# Fitting a nanobody to a hemerythrin-like protein

The target is a hemerythrin-like domain-containing protein from Euryarchaeota, possibly a single domain of it. The site combines its N-terminal loop with neighbouring helices, and the binder is a 119-residue nanobody. Every structure and outcome described here is computed, not measured.

Target sequence: MAFIIWDDLYATGIESIDNQHKHLISLLNRMFEALLQKKGKDELKYVIDEMTKYAGYHFTTEETLMKKADFSGLIQHHRYHEDFAEKVKDFSEKYDLQDEALTAEVTIFLTNWINEHLSMIDQQYVPAMKKAGIS

Starting nanobody: QVQLVESGGGMVQPGGSLRLSCAASGFTFSDYLMSWVRRAPGKGPEWVSYIFQEGDIILYADSVKGRFTISRDNAKNTLYLQMNSLKPEDTALYYCARIEEGRILHPYWGQGTQVTVSS

The predicted pose of the binder on its target:
Amino acid sequence: MAFIIWDDLYATGIESIDNQHKHLISLLNRMFEALLQKKGKDELKYVIDEMTKYAGYHFTTEETLMKKADFSGLIQHHRYHEDFAEKVKDFSEKYDLQDEALTAEVTIFLTNWINEHLSMIDQQYVPAMKKAGIS
Amino acid sequence: QVQLVESGGGMVQPGGSLRLSCAASGFTFSDYLMSWVRRAPGKGPEWVSYIFQEGDIILYADSVKGRFTISRDNAKNTLYLQMNSLKPEDTALYYCARIEEGRILHPYWGQGTQVTVSS
């Protein structure tokens, strides 16, 4: 069962970014499936670890391209990335403490973050990247 | 015809409580995952809570956890949100949302009910 399916409305038109966004969407679907099956602990660890990796490579990818495109909103966008990284660190700490509510907490955080990031925030840099010839 | 009609919004002081209701019609309510979504002034939508079809799996955003309670009555085709210890940052238009398969970010939405928290 898929709770979210890739939609062209999420596309930035930049292959590396869109592929990384698709991976994040797959993590959200895994979290919802884990809730349905009521067996979230192994999936939770995997997803938190993948979110940690994502914060590293995805934010580097986006910020490098935003800098190349001279995107005026880079500083604001970087703060969004810092907030994500801080939240994922909090999830890792809560996982080590075996917080029973963590699966649900990660799931709805990812839902809201994906919506804001894919639907609104990342769309802001698309015109600048197009103008700079980035695809 | 699918309808979701929200009610119960209003003006309250910080620390107050409100109970939102959503009357659903035109579809088999018990077949759907439901959500409350809010849109604060100048902001995009925020999913504040989800409730699964049987009411046994419930998710809360960190910002409302411990203060808000989602529930559903499948016999009455009604979704509820009890909001306690309200804060000014809870001020928003609150939407009842039916979650579409594969489209969790593009649900069917009602018209919303306004909640305003100010002293």
């Amino acid at each position: 069962m898929a709770f979210i399916i890739w939609d062209d409305l999420y596309a930035t038109g930049i292959e590396s970014i869109d592929n990384q966004h698709k991976h994040l969407i797959s993590l959200l679907n895994r979290m919802f499936e884990a809730l349905l099956q009521k067996k979230g602990k192994d999936e939770l660890k995997y997803v938190i670890d993948e979110m940690t990796k994502y914060a590293g490579y995805h934010f580097t990818t986006e910020e490098t391209l935003m800098k190349k495109a001279d995107f005026s909103g880079l500083i604001q966008h970087h703060r969004y990335h810092e907030d994500f990284a801080e939240k994922v660190k909090d999830f890792s700490e809560k996982y080590d403490l075996q917080d029973e509510a963590l699966t649900a907490e990660v799931t709805i955080f990812l839902t809201n973050w994906i919506n804001e990031h894919l639907s609104m925030i990342d769309q802001q840099y698309v015109p600048a990247m197009k103008k700079a010839g980035i695809s | 015809q699918v309808q979701l009609v929200e009610s119960g919004g209003g003006m309250v002081q910080p620390g107050g409580s409100l109970r939102l209701s959503c009357a659903a019609s035109g579809f088999t309510f018990s077949d759907y995952l439901m959500s409350w979504v809010r849109r604060a002034p100048g902001k995009g939508p925020e999913w504040v809570s989800y409730i699964f079809q049987e009411g046994d799996i419930i998710l809360y955003a960190d910002s409302v956890k411990g203060r808000f309670t989602i529930s559903r009555d499948n016999a009455k085709n009604t979704l509820y949100l009890q909001m306690n210890s309200l804060k000014p940052e809870d001020t928003a238009l609150y939407y009842c949302a039916r979650i579409e398969e594969g489209r969790i970010l593009h649900p069917y939405w009602g018209q919303g009910t306004q909640v305003t928290v100010s002293s």

Numbering runs sequentially along each chain, without an antibody scheme. Each variant is made from, and compared with, the best design so far, called the working design.

## Around the target's N-terminal loop

Problem: Is the variant with L to I at position 33 predicted to improve on the starting nanobody?

Solution: No, the two are roughly equal. Either side chain in this CDR1 position rests against the target's F3, suggesting that the contact tolerates a change in branching. The working design keeps L33.

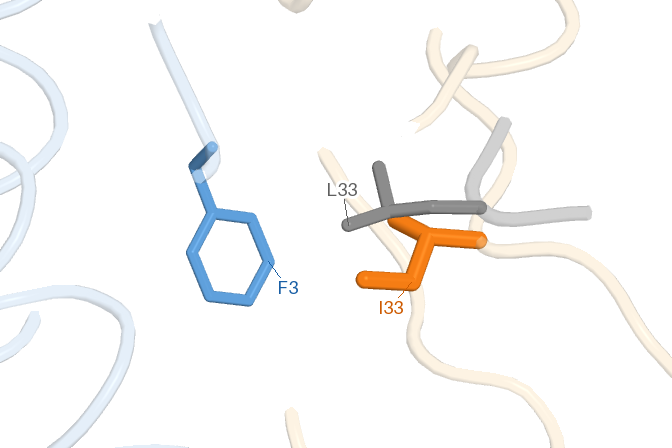
L to I at position 33 is shown beside target F3, with the old side chain gray, the new one orange and target residues blue. Only one of the repeated predictions is pictured each time, with dashes for its possible hydrogen bonds; the discussion ignores those that don't recur across predictions.

Problem: Would a variant with L to Y at position 59 and I to M at position 104 be preferred?

Solution: No, the working design is predicted to bind far better. In CDR2, Y59 keeps leucine's contacts with target L35 and A104 but loses T107 and I108. In CDR3, M104 retains isoleucine's contacts and adds target T111. Other contacts shift too, and binder G102 loses its backbone hydrogen bond to target I5. Neither mutation can be blamed alone.

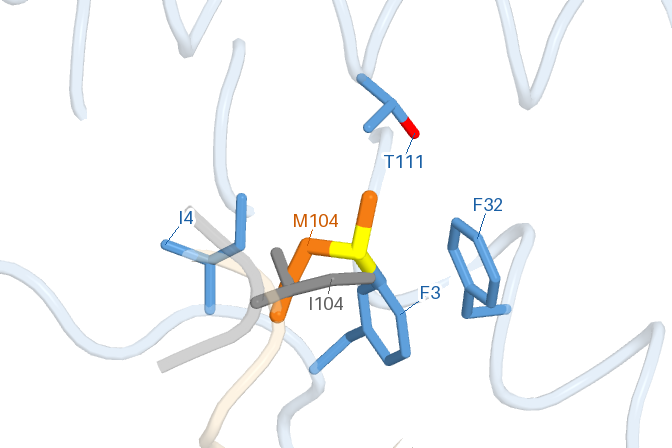
I to M at position 104 is shown among target F3, I4, F32 and T111.

Problem: Is the nanobody expected to bind better with I to P at position 104?

Solution: No, far worse. Binder I104 forms a backbone hydrogen bond with target F3 and nestles against F3, I4 and F32. Proline loses that bond and the F32 contact, and binder R103 also loses its backbone bond to F3, although binder G102 gains one. Proline has no amide hydrogen and restricts the backbone, so it probably disrupts the pairing between the chains.

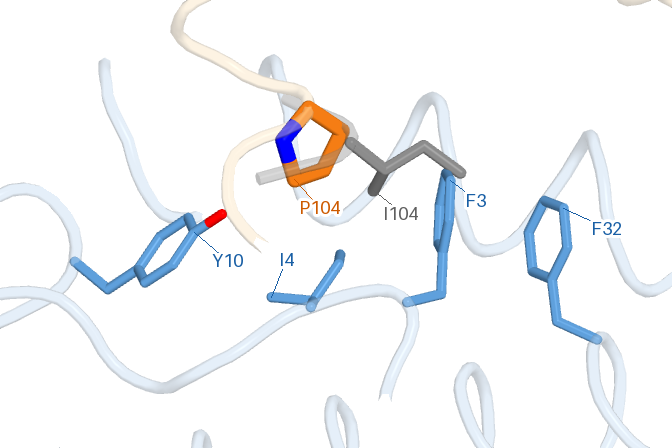
I to P at position 104 appears with target F3, I4, Y10 and F32.

Problem: Does predicted binding get worse or better with H to Q at position 106?

Solution: Better. Both side chains hydrogen-bond to target Y10, so the contacts do not explain the gain, though glutamine's flexible amide may make the bond more comfortably. Q106 joins the working design.

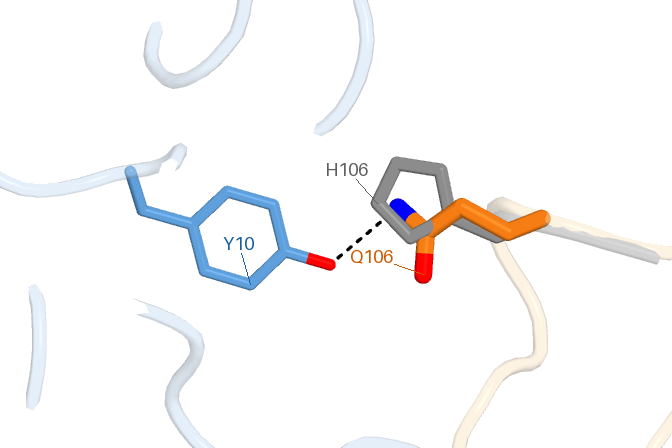
H to Q at position 106 is shown next to target Y10.

## CDR2 on the helices, CDR3 along the loop

Problem: What is the impact of L to F at position 59 on binding strength?

Solution: Predicted strength falls sharply. In the working design, L59 touches target F32, L35, A104, T107 and I108, and phenylalanine touches the same set. That leaves the loss unexplained, but a rigid ring may fit this hydrophobic patch less well than leucine does.

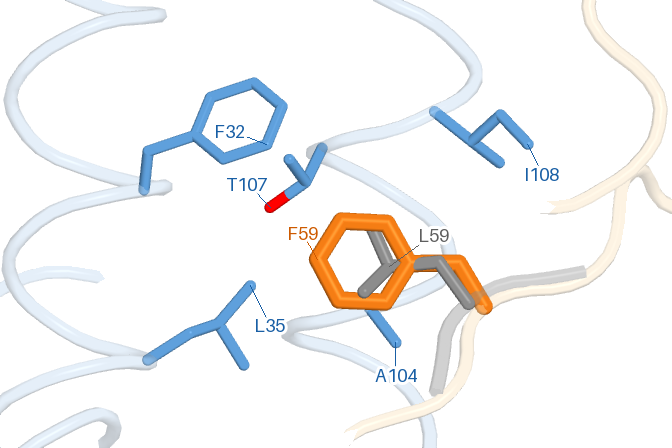
L to F at position 59 is shown among target F32, L35, A104, T107 and I108.

Problem: Does the variant with F to P at position 52 show enhanced computed affinity?

Solution: No, it is greatly diminished. The ring of binder F52 reaches target F3, F32 and L36, bridging the loop and a helix. Proline reaches only L36. The lost hydrophobic coverage is a likely cause, and proline may also distort CDR2.

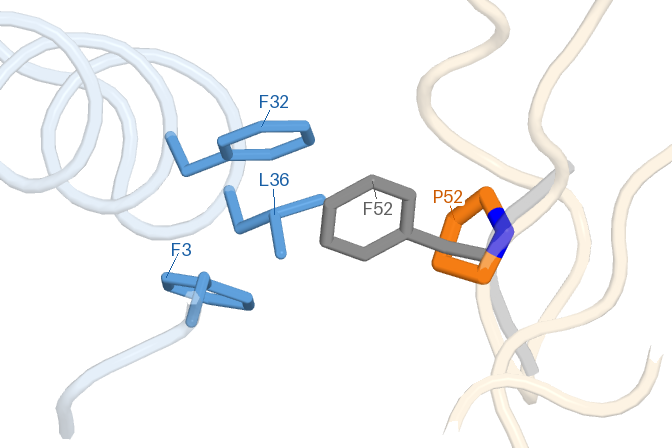
F to P at position 52 appears with target F3, F32 and L36.

Problem: Is R to S at position 103 predicted to be an improvement?

Solution: No, it is a step backward. Serine keeps the backbone bond to target F3, and neighbouring residues gain contacts, but binder Q106 loses its hydrogen bond to target Y10. Arginine's charge may also help near target D7, although their salt bridge in the starting model is absent from the working design.

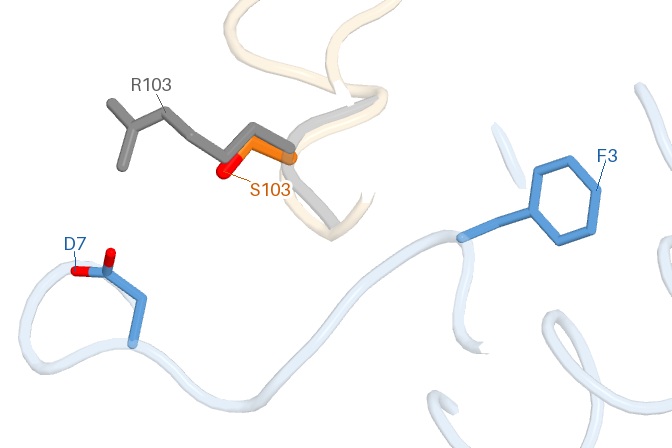
R to S at position 103 is shown near target F3 and D7.

Problem: Would L to R at position 59 be preferred for engaging the target?

Solution: No, the working design is expected to bind far better. Leucine lies in a largely nonpolar patch, whereas the arginine variant cannot be placed reliably on the target. Burying a long, charged side chain there is plausibly too costly.

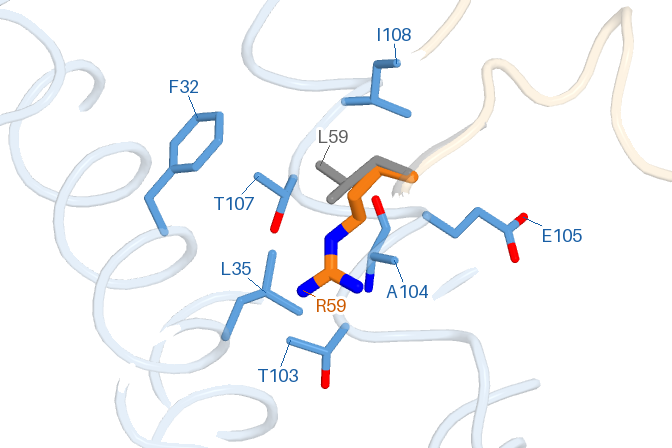
L to R at position 59 is laid onto the earlier design's pose, near target F32, L35, A104, T107 and I108.

Problem: Is modelled binding better with F to Y at position 52 and G to D at position 102?

Solution: No, much worse. Binder Y52 keeps target F32 and L36 and adds a hydrogen bond to the F32 backbone, but loses F3. Binder D102 keeps the backbone bond to target I5 and leans against that residue, but loses the bond to A2. Either loss could matter, and a new hydrogen bond does not guarantee a gain.

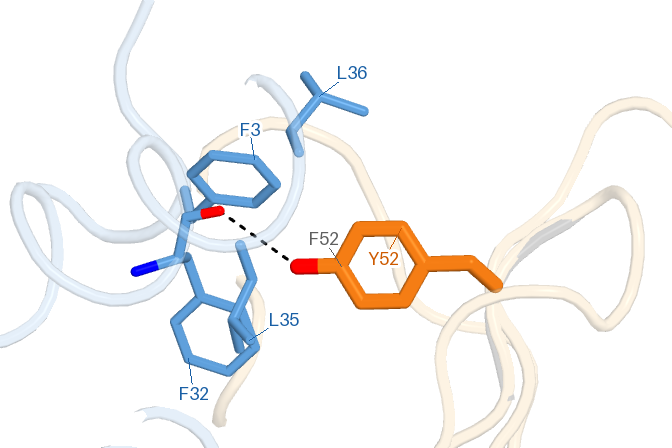
F to Y at position 52 appears with target F3, F32, L35 and L36.

Problem: With Q106 now in place, does I to P at position 104 make predicted binding worse or better?

Solution: Far worse, as before. Binder positions 103 and 104 again lose their backbone bonds to target F3, and proline misses target F32. Binder Q106 also lets go of target Y10. New contacts elsewhere, such as binder I99 against target F3, apparently cannot compensate.

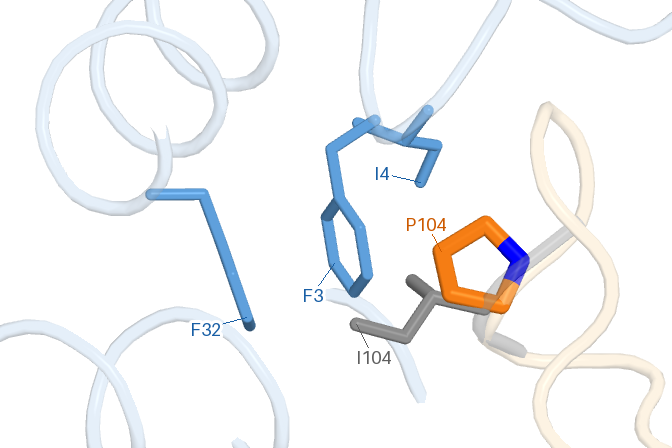
I to P at position 104 is shown beside target F3, I4 and F32.

Problem: How do Y to S at position 50 and I to T at position 57 together affect binding strength?

Solution: Computed strength drops steeply. In the working design, Y50 covers target I108 and T111, while I57 meets target L35. The variant has no dependable docked arrangement. Both mutations remove hydrophobic surface, a plausible cause, but their effects cannot be separated.

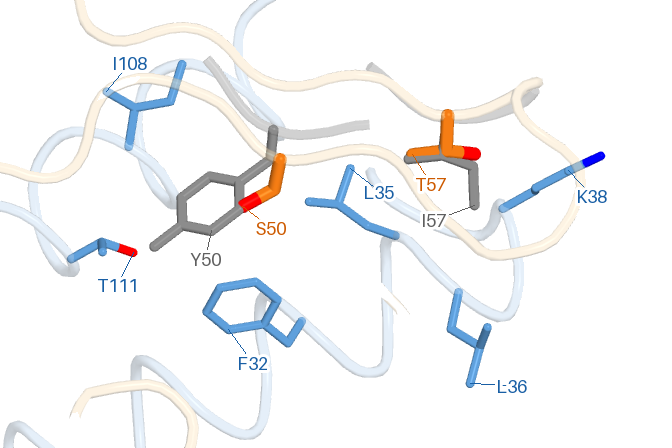
Y to S at position 50 and I to T at position 57 appear with target residues including L35, I108 and T111.

## Target Y10 and the neighbouring helices

Problem: Do I to T at position 58 and Q to H at position 106 enhance predicted affinity?

Solution: No, it is diminished. Binder position 58 only grazes target A104 either way, and position 106 keeps its bond to target Y10, so the contacts reveal little. Undoing the earlier gain at 106 could account for the decline, leaving the effect of T58 unknown.

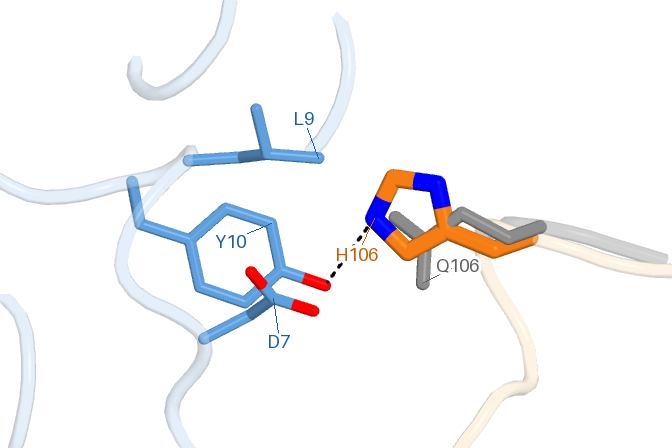
Q to H at position 106 is shown with target D7, L9 and Y10.

Problem: Is a variant with L to I at position 59 and L to Q at position 105 predicted to be an improvement?

Solution: No, it is a large step backward. Binder I59 keeps target L35, A104 and I108 but loses F32 and T107. Binder Q105 keeps target I4, Y10 and N115 but loses I114, and the bond from binder Q106 to Y10 disappears. Altered branching at 59, added polarity at 105, or both may be responsible.

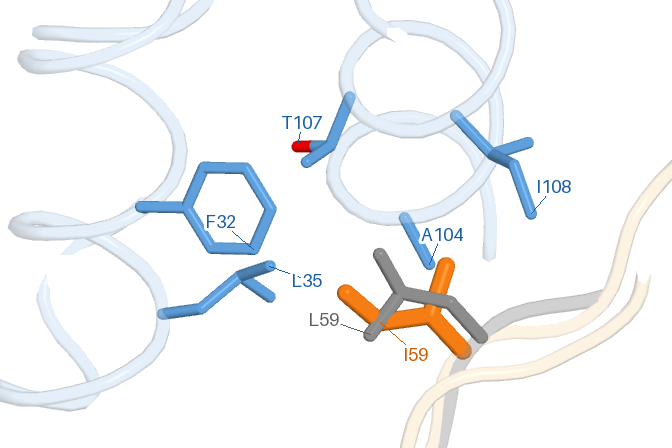
L to I at position 59 appears among target F32, L35, A104, T107 and I108.

Problem: Would a variant with D to P at position 56 and L to N at position 105 be preferred?

Solution: No, the working design has far better predicted binding. Binder D56 merely brushes target K38, and proline makes no lasting contact. Binder N105 gives up target I4, I114 and N115, holding only Y10, now with a hydrogen bond. Binder R103 and Q106 lose their hydrogen bonds to the target. The lost packing at 105 is a reasonable suspect, though the proline may contribute.

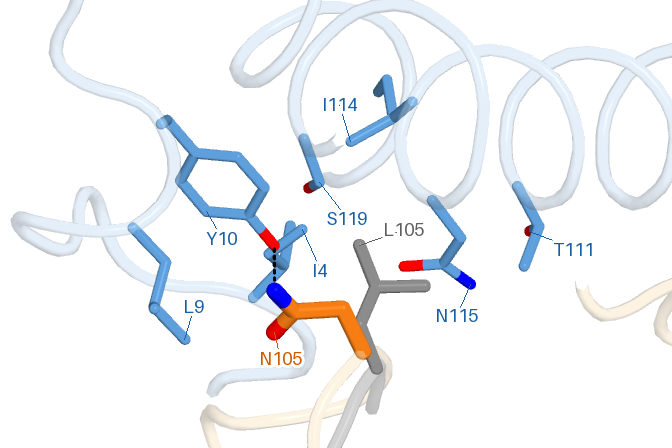
L to N at position 105 is shown with target residues including I4, Y10, I114 and N115.

Problem: Is the nanobody expected to bind better with L to K at position 59 and G to I at position 102?

Solution: No, far worse. No trustworthy placement emerges, so only the old contacts offer clues. Lysine would bring charge into leucine's nonpolar patch, while isoleucine could hinder the backbone shape that lets binder G102 bond to target A2 and I5.

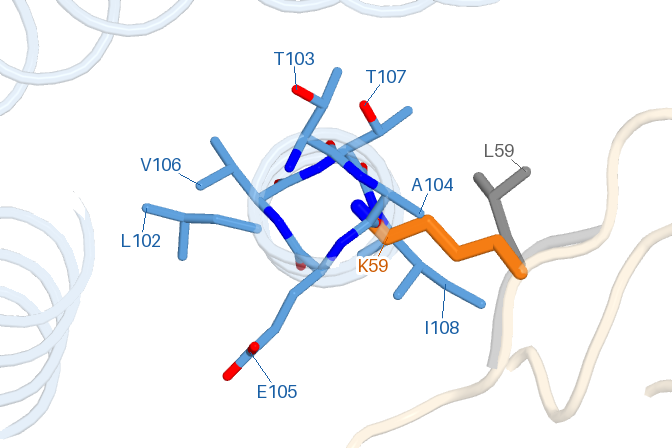
L to K at position 59 is laid onto the earlier design's pose, beside target residues L102 through I108.

## The surface around target F3

Problem: What do E to F at position 101 and Q to V at position 106 do to binding strength?

Solution: Predicted strength decreases. Binder F101 keeps glutamate's contact with target M1 and adds F3. Valine's side chain cannot hydrogen-bond to target Y10 and finds no stable partner. That loss may outweigh the extra packing, but neither mutation is tested alone.

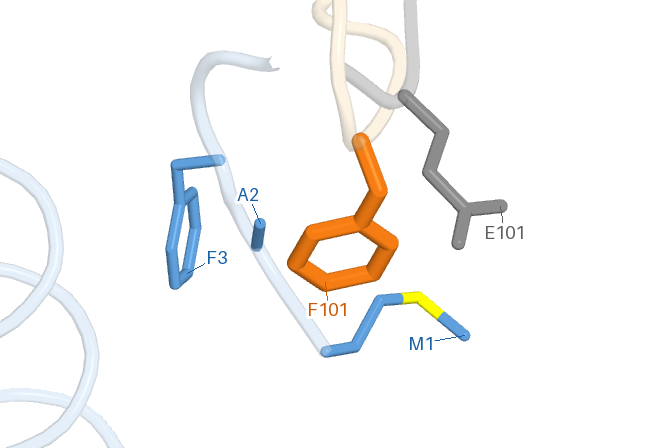
E to F at position 101 appears beside target M1, A2 and F3.

Problem: Do L to I at position 33 and Y to L at position 50 enhance computed affinity?

Solution: Yes, it is enhanced. Binder I33 still meets target F3, while L50 keeps target I108 and gives up T111, so added contacts do not explain the gain. Because the mutation at 33 makes little difference alone in the starting design, L50 or the combination probably matters. A compact side chain that remains hydrophobic may sit better against I108. Both mutations enter the working design.

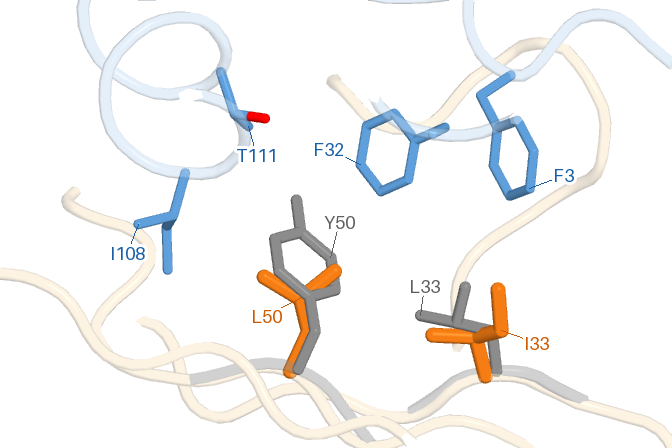
Y to L at position 50 and L to I at position 33 are shown with target F3, F32, I108 and T111.

Problem: Is a variant with I to F at position 33 and Q to M at position 106 predicted to be an improvement?

Solution: No, it is a step backward. Binder F33 still touches target F3, and M106 trades the hydrogen bond to target Y10 for packing against D7 and Y10. Binder L50 loses target I108, and binder I104 no longer packs against target F3. Crowding by the larger ring or the missing bond could be the cause.

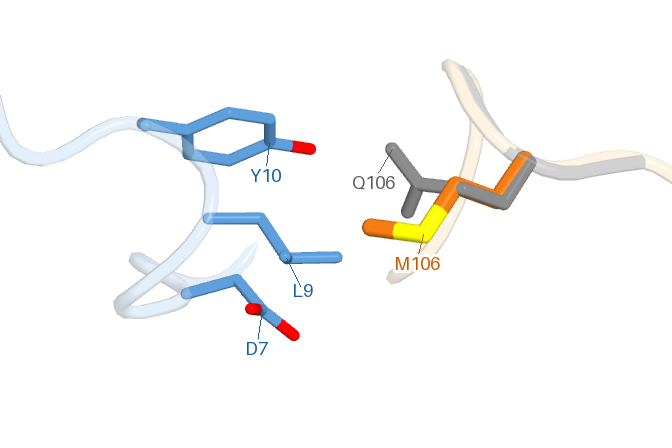
Q to M at position 106 appears with target D7, L9 and Y10.

## The whole interface

The best design carries L to I at position 33, Y to L at position 50 and H to Q at position 106. It is predicted to bind far better than the start, with a confidently modelled interface.

Final nanobody: QVQLVESGGGMVQPGGSLRLSCAASGFTFSDYIMSWVRRAPGKGPEWVSLIFQEGDIILYADSVKGRFTISRDNAKNTLYLQMNSLKPEDTALYYCARIEEGRILQPYWGQGTQVTVSS

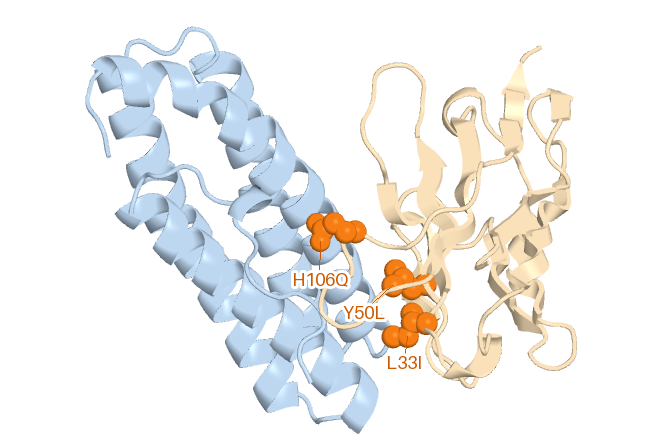
The final complex shows the target in pale blue, the binder in pale orange and the side chains that differ from the start as orange spheres.

The predictions favor a CDR3 whose backbone, at positions 102 to 104, pairs with the target's N-terminal loop. Glycine, arginine and isoleucine fare best there among the residues tried. Beside them, the preferred design has hydrophobic L105 against target I4, Y10 and I114, and glutamine at 106 bonding to target Y10.

On the helices, the predictions favor hydrophobic side chains of particular shapes: leucine at binder position 59, phenylalanine at 52 and, on evidence from paired mutations, leucine at 50 and isoleucine at 57. Either leucine or isoleucine at 33 suits target F3. The framework adds packing through W47 and salt bridges through D62 and K65, though no variant tests these.

The predictions argue against proline at 52 or 104, a ring or positive charge at 59, and serine at 103. Less directly, they discourage polar side chains at 105, small polar ones at 50 and 57, and nonpolar ones at 106.